The surface this antibody Fv covers on a HicB-like antitoxin domain-containing protein runs from a set of strands, across a hydrophobic loop, to a helix with a basic end. Every structure and binding effect described here is a computational prediction, not a measurement.

Target: MRFKVVIIYDPEYDGYVVDVPELVGCMSQGKTIDEALENIKDAIRGWIEVEKKHGRFDIFEEKEVFLGEVTV

Starting design: VH: EVQLVQSGAEVKKPGESLKISCKGSGYDFPDYSIGWVRQMPGKGLEWMGMILLFANTIRYSPSFQGQVTISADKSITTAYLQWSSLKASDTAMYYCARLERVRDTLYYSPWGQGTLVTVSS VL: DIVMTQTPLSSPVTLGQPASISCRSSQSLLHLNGNTYLSWLQQRPGQPPRLLIYKVSNRFSGVPDRFSGSGAGTDFTLKISRVEAEDVGVYYCMQASKLSYTFGGGTKVEIK

The predicted pose of the binder on its target:
């Protein structure tokens, strides 16, 4: 399975914060990108395990997502 | 009945450590997330962060990063908020709340009763 | 962070009359999945917050039907159709559409 993640550098933390838009309420952080990515993988695995345990696991539709830039 | 019961009020001096607790009951504690919210005297609500109990991952609000530690002990269905060195500005009411996420919902309910922390010289 | 702005700051109302509270966000609260994660909370004097409305307009279990929520995008409203004495307190909007989660500054409802 593949999930889209948003990774942002947080200068106050001096590290990385991660959100999973497809899994509302699924998030992590880490001091390095590698740590933040391992933590979000753990969060996603745990999230999926809970959904499967309760029979709520659905087939995810991959949505088209675009990153655009405009000059104003 | 789904409940969050918090530890009692604390009176502390600057520089002291503190760990307050939030015990969940009436539900499958490890399947959820617990958020922490600060309310300074006479002020509004501030989201501090949360712990995802199904994965032991934590996210802090930027304002609270490095200021507190969020943790949990699933064996006793309890979440914690901890300071290594309290400041007078930490004087506030602290709430825990359970994040509901089933069926594409996101809301905090229930809320704990609150833990008043007073830090004075 | 998304700034949530509530108006009015204070709403003195006569018993049995309606109250209306506005919440505006600095960015759209429309999530990629099509939902809007805007909640309304009530905090009675000396009590913890209590969930009233979730996902803009859904009443939480046990909430009287005199409470209703509406809105979209950046503009949201909580209405109390007939204010009762037990409705005195501070009302907060909260967004969970984007991290970090943020609250409005609160609206105090009081009886005049």
């Amino acid at each position: 399975m593949r999930f889209k993640v948003v990774i942002i550098y947080d200068p106050e933390y001096d590290g990385y914060v991660v959100d999973v838009p497809e899994l509302v309420g699924c998030m992590s952080q880490g001091k390095t990108i590698d740590e933040a990515l391992e933590n979000i993988k753990d969060a996603i695995r745990g999230w999926i395990e809970v959904e499967k345990k309760h029979g709520r696991f659905d087939i995810f539709e991959e949505k088209e997502v675009f990153l655009g830039e405009v000059t104003v | 009945e789904v409940q969050l019961v918090q530890s009692g009020a604390e009176v502390k001096k600057p520089g002291e450590s503190l760990k307050i607790s939030c015990k969940g009951s009436g539900y499958d504690f490890p399947d959820y997330s617990i958020g922490w919210v600060r309310q300074m005297p006479g002020k509004g609500l501030e989201w501090m962060g949360m712990i995802l109990l199904f994965a032991n991952t934590i996210r802090y609000s930027p304002s609270f990063q490095g200021q507190v530690t969020i943790s949990a002990d699933k064996s006793i269905t309890t979440a914690y908020l901890q300071w290594s060195s309290l400041k007078a500005s930490d004087t506030a009411m602290y709430y825990c709340a359970r994040l509901e996420r089933v069926r594409d919902t996101l809301y905090y309910s229930p809320w704990g009763q609150g833990t008043l922390v007073t830090v004075s010289s | 962070d998304i700034v949530m702005t509530q108006t009015p700051l204070s709403s003195p109302v006569t018993l049995g009359q309606p109250a209306s509270i506005s919440c505006r966000s600095s960015q759209s609260l429309l999530h990629l999945n099509g939902n809007t994660y805007l909640s309304w909370l009530q905090q009675r004097p000396g009590q913890p917050p209590r969930l009233l409305i979730y996902k803009v307009s859904n009443r939480f279990s046990g909430v009287p039907d005199r409470f209703s929520g509406s809105g979209a995008g950046t503009d949201f409203t909580l209405k109390i159709s007939r204010v009762e004495a037990e409705d005195v307190g501070v009302y907060y909007c909260m967004q969970a559409s984007k991290l970090s989660y943020t609250f409005g500054g609160g609206t105090k409802v009081e009886i005049k």

Numbering is sequential along each chain. Binder residues are marked heavy or light, and all others belong to the target.

## Variant 1

Heavy aspartate 31 to glutamine comes with heavy threonine 57 to arginine. The aspartate touches Val50, salt-bridges Lys53 and hydrogen-bonds to His54; the threonine meets Asn39 and bonds to the Met27 backbone. With this pair, predicted binding gets worse. No reliable pose emerges, though losing the acid beside Lys53 may contribute.

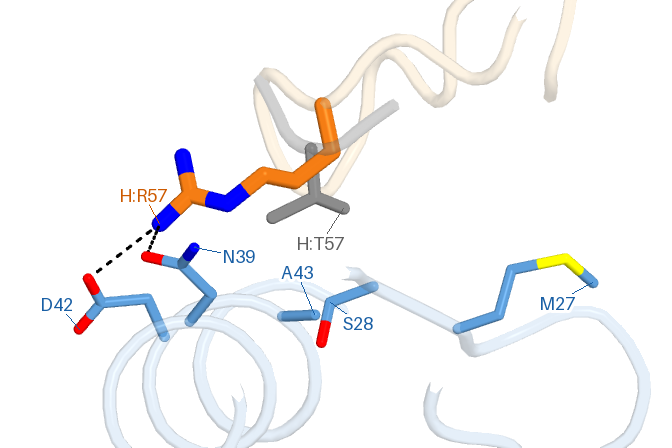
Heavy threonine 57 to arginine near Met27 and Asn39, with the old side chain gray, the new orange and target residues blue. Throughout, dashed lines are the polar contacts of just the one model drawn; the text goes by what most predictions agree on, which may be fewer bonds.

## Variant 2

The mutations are heavy aspartate 31 to tryptophan, heavy valine 102 to tryptophan and light tyrosine 37 to methionine, replacing partners of Lys53, Arg56 and Val24, respectively. Modelled binding trails the current lead's by far. The placement is uncertain; two bulky indoles may be hard to accommodate.

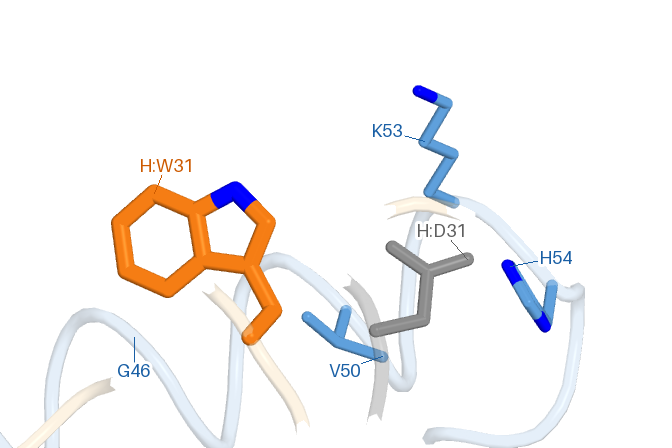
Heavy aspartate 31 to tryptophan beside Val50, Lys53 and His54.

## Variant 3

Heavy alanine 55 to histidine and heavy threonine 57 to leucine enlarge residues facing Ala43, Met27 and Asn39. The variant loses predicted affinity. Histidine bonds to the Asn39 backbone and leucine lies along Met27 to Gln29, but hydrogen bonds to Met27 and Gln29 disappear, suggesting that the bulk shifts the loop.

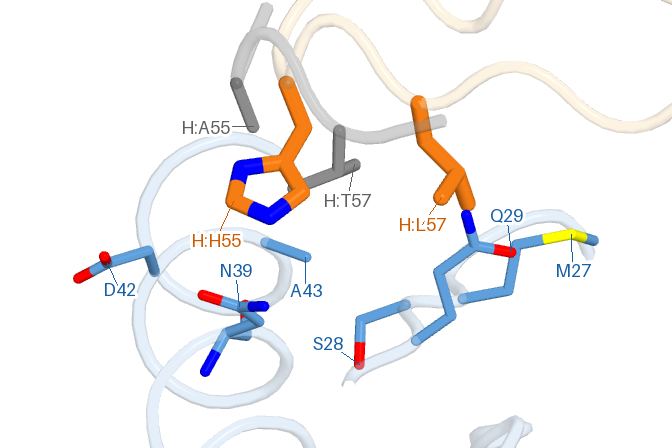
Heavy threonine 57 to leucine and heavy alanine 55 to histidine near Met27, Asn39 and Ala43.

## Variant 4

Heavy arginine 59 to lysine alters a contact with Val17 and Met27, and heavy leucine 106 to glycine one with Val24. According to the prediction, this variant binds far worse than the current lead. It has no dependable pose, but glycine presumably leaves Val24 less covered.

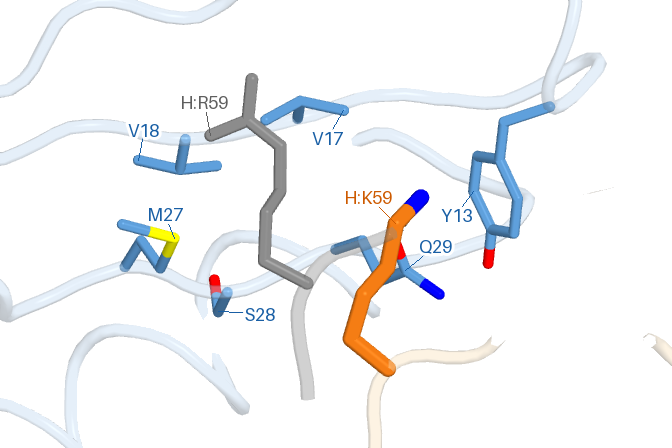
Heavy arginine 59 to lysine near Val17 and Met27.

## Variant 5

Heavy phenylalanine 54 to tyrosine changes the ring on Gly46, Trp47 and Val50. Alongside come heavy leucine 106 to isoleucine, at Val24, and light lysine 98 to phenylalanine, which has no lasting contact. Computed affinity stands about level with the current lead's. Both heavy replacements keep their partners, probably because their shapes are similar. None is carried forward.

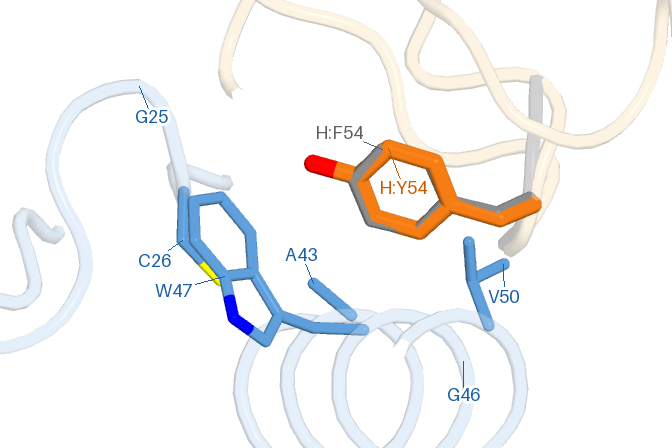
Heavy phenylalanine 54 to tyrosine against Gly46, Trp47 and Val50.

## Variant 6

Heavy arginine 59 to phenylalanine accompanies heavy aspartate 104 to lysine. The arginine rests on Val17 and Met27, while the aspartate only grazes Val24. With both adopted, the target is expected to be held more tightly, and this becomes the current lead.

The ring spans Val17, Met27, Ser28 and Gln29, and lysine settles against Val24, although heavy Thr57 loses its Met27 bond. An aromatic face plausibly suits this partly greasy patch, but either mutation could be responsible.

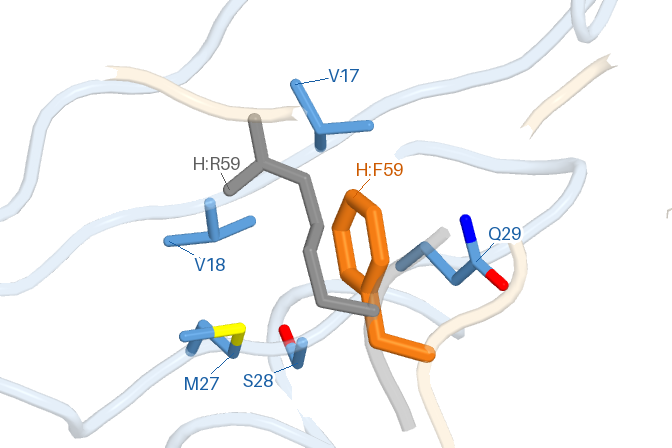
Heavy arginine 59 to phenylalanine near Val17, Met27, Ser28 and Gln29.

## Variant 7

Heavy methionine 50 to tryptophan and light tyrosine 37 to isoleucine change residues on Met27 and Val24. Here, predicted binding gets worse. Both contacts persist, but heavy Leu52 and heavy Phe59 leave Met27, perhaps crowded out by the indole.

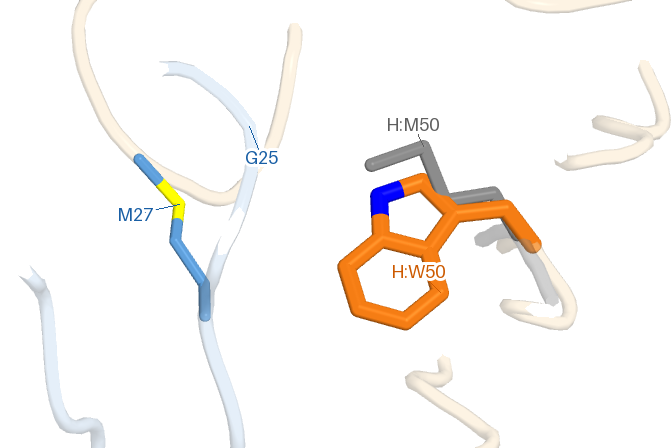
Heavy methionine 50 to tryptophan beside Gly25 and Met27.

## Variant 8

Heavy valine 102 to phenylalanine, at Arg56, joins light lysine 98 to proline, at a position without a steady partner. Modelled binding trails the current lead's. Phenylalanine adds Val50 and proline reaches Asp19, but light Leu99 leaves Met27. Proline may be reshaping that light-chain loop.

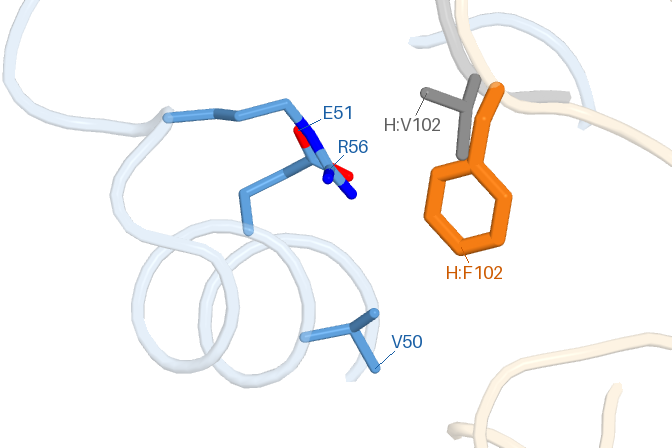
Heavy valine 102 to phenylalanine near Val50, Glu51 and Arg56.

## Variant 9

This variant combines heavy aspartate 31 to glutamate at Lys53, heavy isoleucine 58 to valine at the fringe of Gln29, and heavy valine 102 to phenylalanine at Arg56. It roughly keeps its predicted affinity, and the current lead stays. Glutamate retains the salt bridge and leans on His54, and phenylalanine adds Val50, while heavy Arg101 parts from Glu51. Gains and losses may cancel.

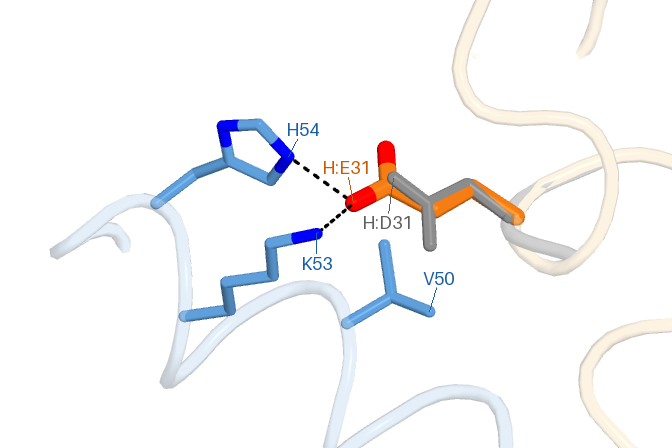
Heavy aspartate 31 to glutamate beside Val50, Lys53 and His54.

## Variant 10

Heavy phenylalanine 59 to arginine restores the original residue over Val17 and Met27 to Gln29. With it come heavy threonine 57 to leucine, at Ser28, and heavy leucine 106 to isoleucine, at Val24. The prediction has this variant binding far worse than the current lead. Leucine turns toward Asn39 and Ala43, and neither it nor arginine touches Ser28, so poorer strand coverage is a likely cause.

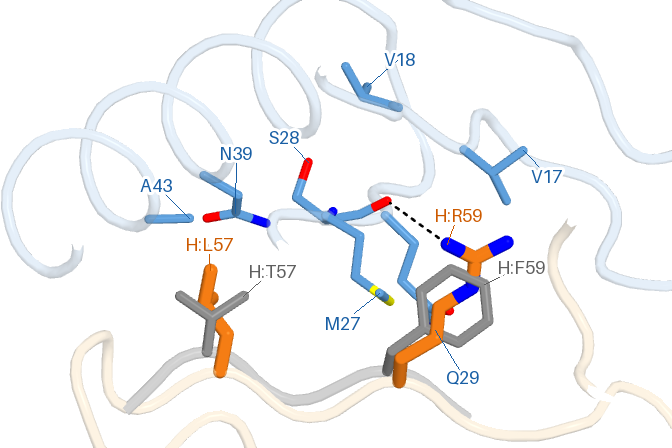
Heavy phenylalanine 59 to arginine and heavy threonine 57 to leucine near Val17, Ser28 and Asn39.

## Variant 11

Heavy phenylalanine 54 to tryptophan changes the contact with Gly46 and Trp47, heavy valine 102 to aspartate that with Arg56, and light histidine 31 to alanine that with Pro21. Computed affinity stands far below the current lead's. Aspartate meets Arg56 without a salt bridge, alanine loses Pro21, and tryptophan spreads toward Gly25 and Cys26. Contacts with Met27 and Val17 also slip, suggesting a displaced loop.

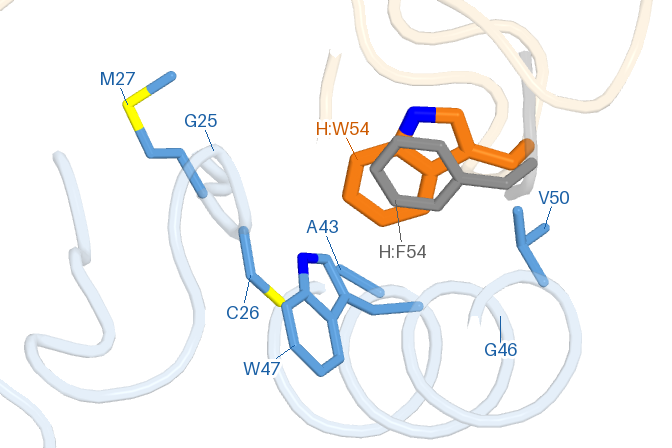
Heavy phenylalanine 54 to tryptophan among Gly25, Cys26, Ala43 and Trp47.

## Variant 12

Heavy phenylalanine 54 to isoleucine, on Gly46 and Trp47, is paired with heavy threonine 57 to isoleucine, on Ser28. Should these be adopted, the target is expected to be held much more weakly. Both keep their partners, yet heavy Met50 leaves Met27 and heavy Phe59 leaves Val17. The isoleucines may seat the loop less snugly.

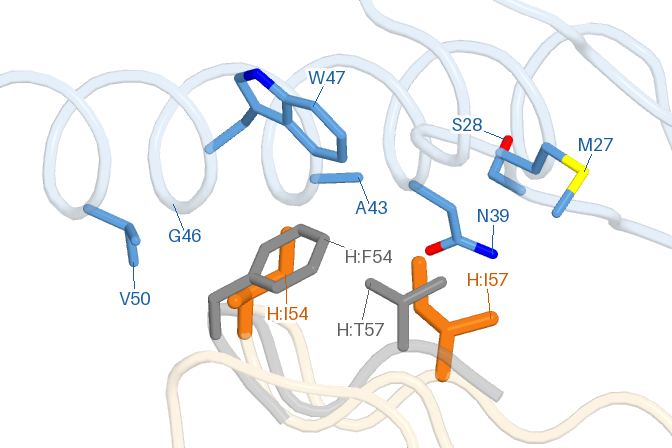
Heavy phenylalanine 54 to isoleucine and heavy threonine 57 to isoleucine near Ser28, Gly46 and Trp47.

## Variant 13

Heavy aspartate 31 to arginine, heavy phenylalanine 54 to arginine and heavy leucine 106 to aspartate replace partners of Lys53, Trp47 and Val24. For this trio, predicted binding gets far worse. No trustworthy pose results; repulsion from Lys53 and charges on hydrophobic patches are plausible reasons.

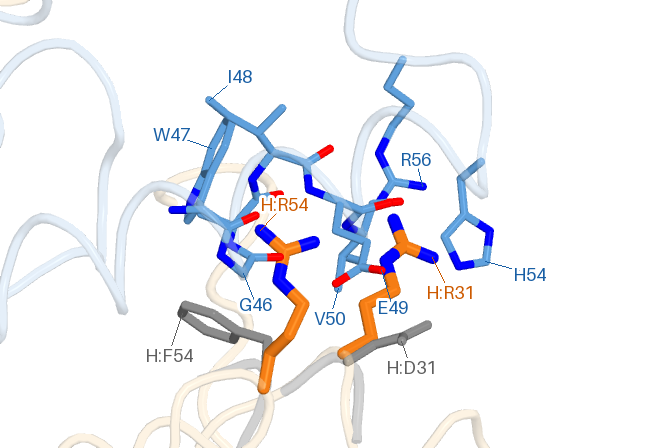
Heavy phenylalanine 54 to arginine and heavy aspartate 31 to arginine, laid onto the earlier design's pose near Trp47, Val50 and His54.

## Variant 14

Heavy methionine 50 to leucine, on Met27, comes with heavy valine 102 to phenylalanine, on Arg56. Modelled binding surpasses the current lead's, and both are carried forward. Leucine keeps Met27, while the ring covers Val50, Glu51 and Arg56. Variants 8 and 9 carry the same ring without improving, so leucine may matter, though neither mutation is tested alone.

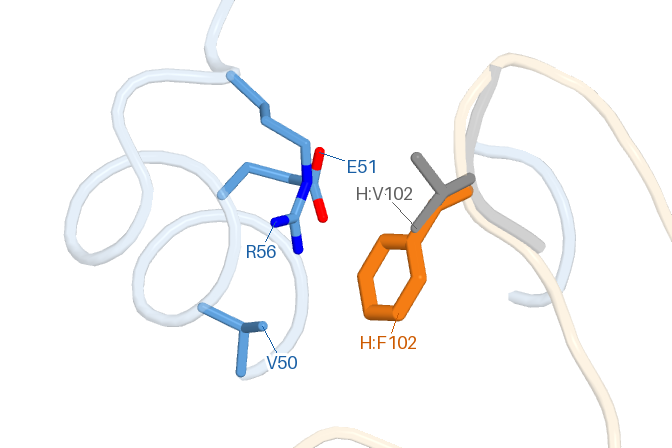
Heavy valine 102 to phenylalanine against Val50, Glu51 and Arg56.

## Variant 15

Heavy aspartate 31 to glutamate returns at Lys53, with heavy arginine 101 to threonine and light alanine 96 to leucine. The arginine touches Trp47 and salt-bridges Glu51; the alanine has no stable target contact. The variant gains predicted affinity and becomes the current lead.

Glutamate adds packing against His54, and threonine keeps Trp47 without the salt bridge. Light Leu96 stays off the target but may help indirectly, since light Tyr101 now reaches Met27. The contacts do not single out a cause.

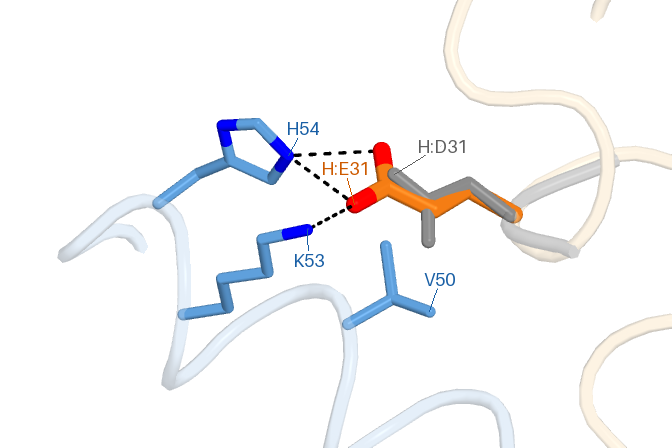
Heavy aspartate 31 to glutamate near Val50, Lys53 and His54.

## Variant 16

Heavy threonine 57 to methionine and heavy phenylalanine 59 to tyrosine alter the pair covering Val17 and Met27 to Gln29. According to the prediction, this variant binds worse than the current lead. Their contacts survive and methionine adds Asn39, which leaves the drop unexplained.

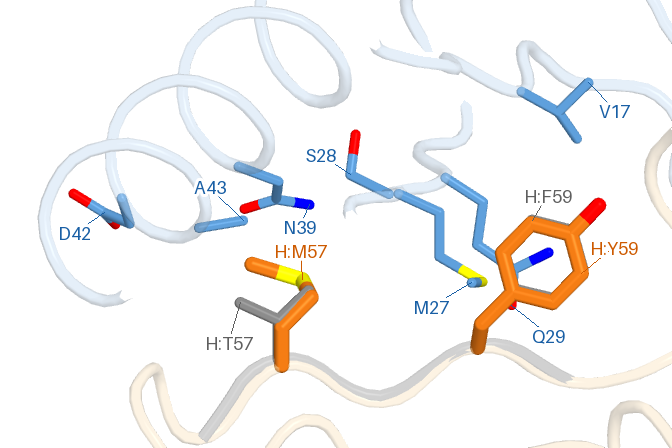
Heavy phenylalanine 59 to tyrosine and heavy threonine 57 to methionine near Val17, Ser28 and Asn39.

## What the target wants

Variant 15 is the best design overall, with a confidently modelled interface and predicted binding far better than at the start. It carries heavy Glu31, Leu50, Phe59, Thr101, Phe102 and Lys104, plus light Leu96.

Final design: VH: EVQLVQSGAEVKKPGESLKISCKGSGYDFPEYSIGWVRQMPGKGLEWMGLILLFANTIFYSPSFQGQVTISADKSITTAYLQWSSLKASDTAMYYCARLETFRKTLYYSPWGQGTLVTVSS VL: DIVMTQTPLSSPVTLGQPASISCRSSQSLLHLNGNTYLSWLQQRPGQPPRLLIYKVSNRFSGVPDRFSGSGAGTDFTLKISRVEAEDVGVYYCMQLSKLSYTFGGGTKVEIK

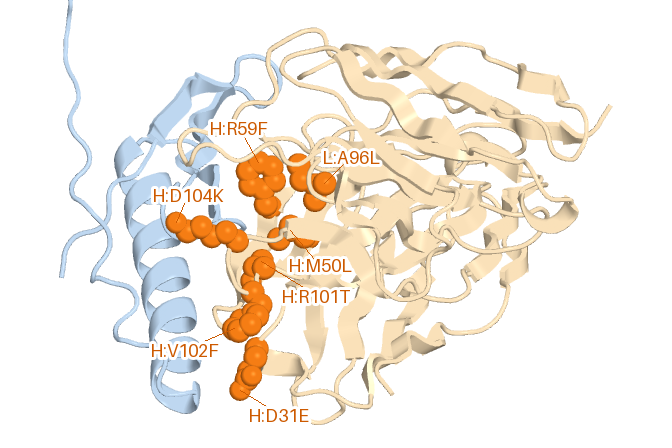
The whole final complex, with the target pale blue, the binder pale orange and side chains that differ from the start as orange spheres.

Because mutations always come in groups, preferences at single positions are inferences. The predictions favor hydrophobic cover around Met27, from phenylalanine at heavy 59 and leucine at heavy 50, and on Val24, from leucine or isoleucine at heavy 106, helped by heavy Lys104 and light Tyr37. Along the helix, they favor a single aromatic ring at heavy 54 over Gly46 and Trp47, and an acid at heavy 31 facing Lys53 and His54. Phenylalanine fits at heavy 102 beside Arg56, while the salt bridge to Glu51 appears dispensable.

Heavy 57 is best left as threonine, since every variant with something larger there loses predicted affinity. The predictions also argue against tryptophan at heavy 31, 50, 54 or 102, removing the acid at heavy 31, and placing a charge at heavy 54 or 106.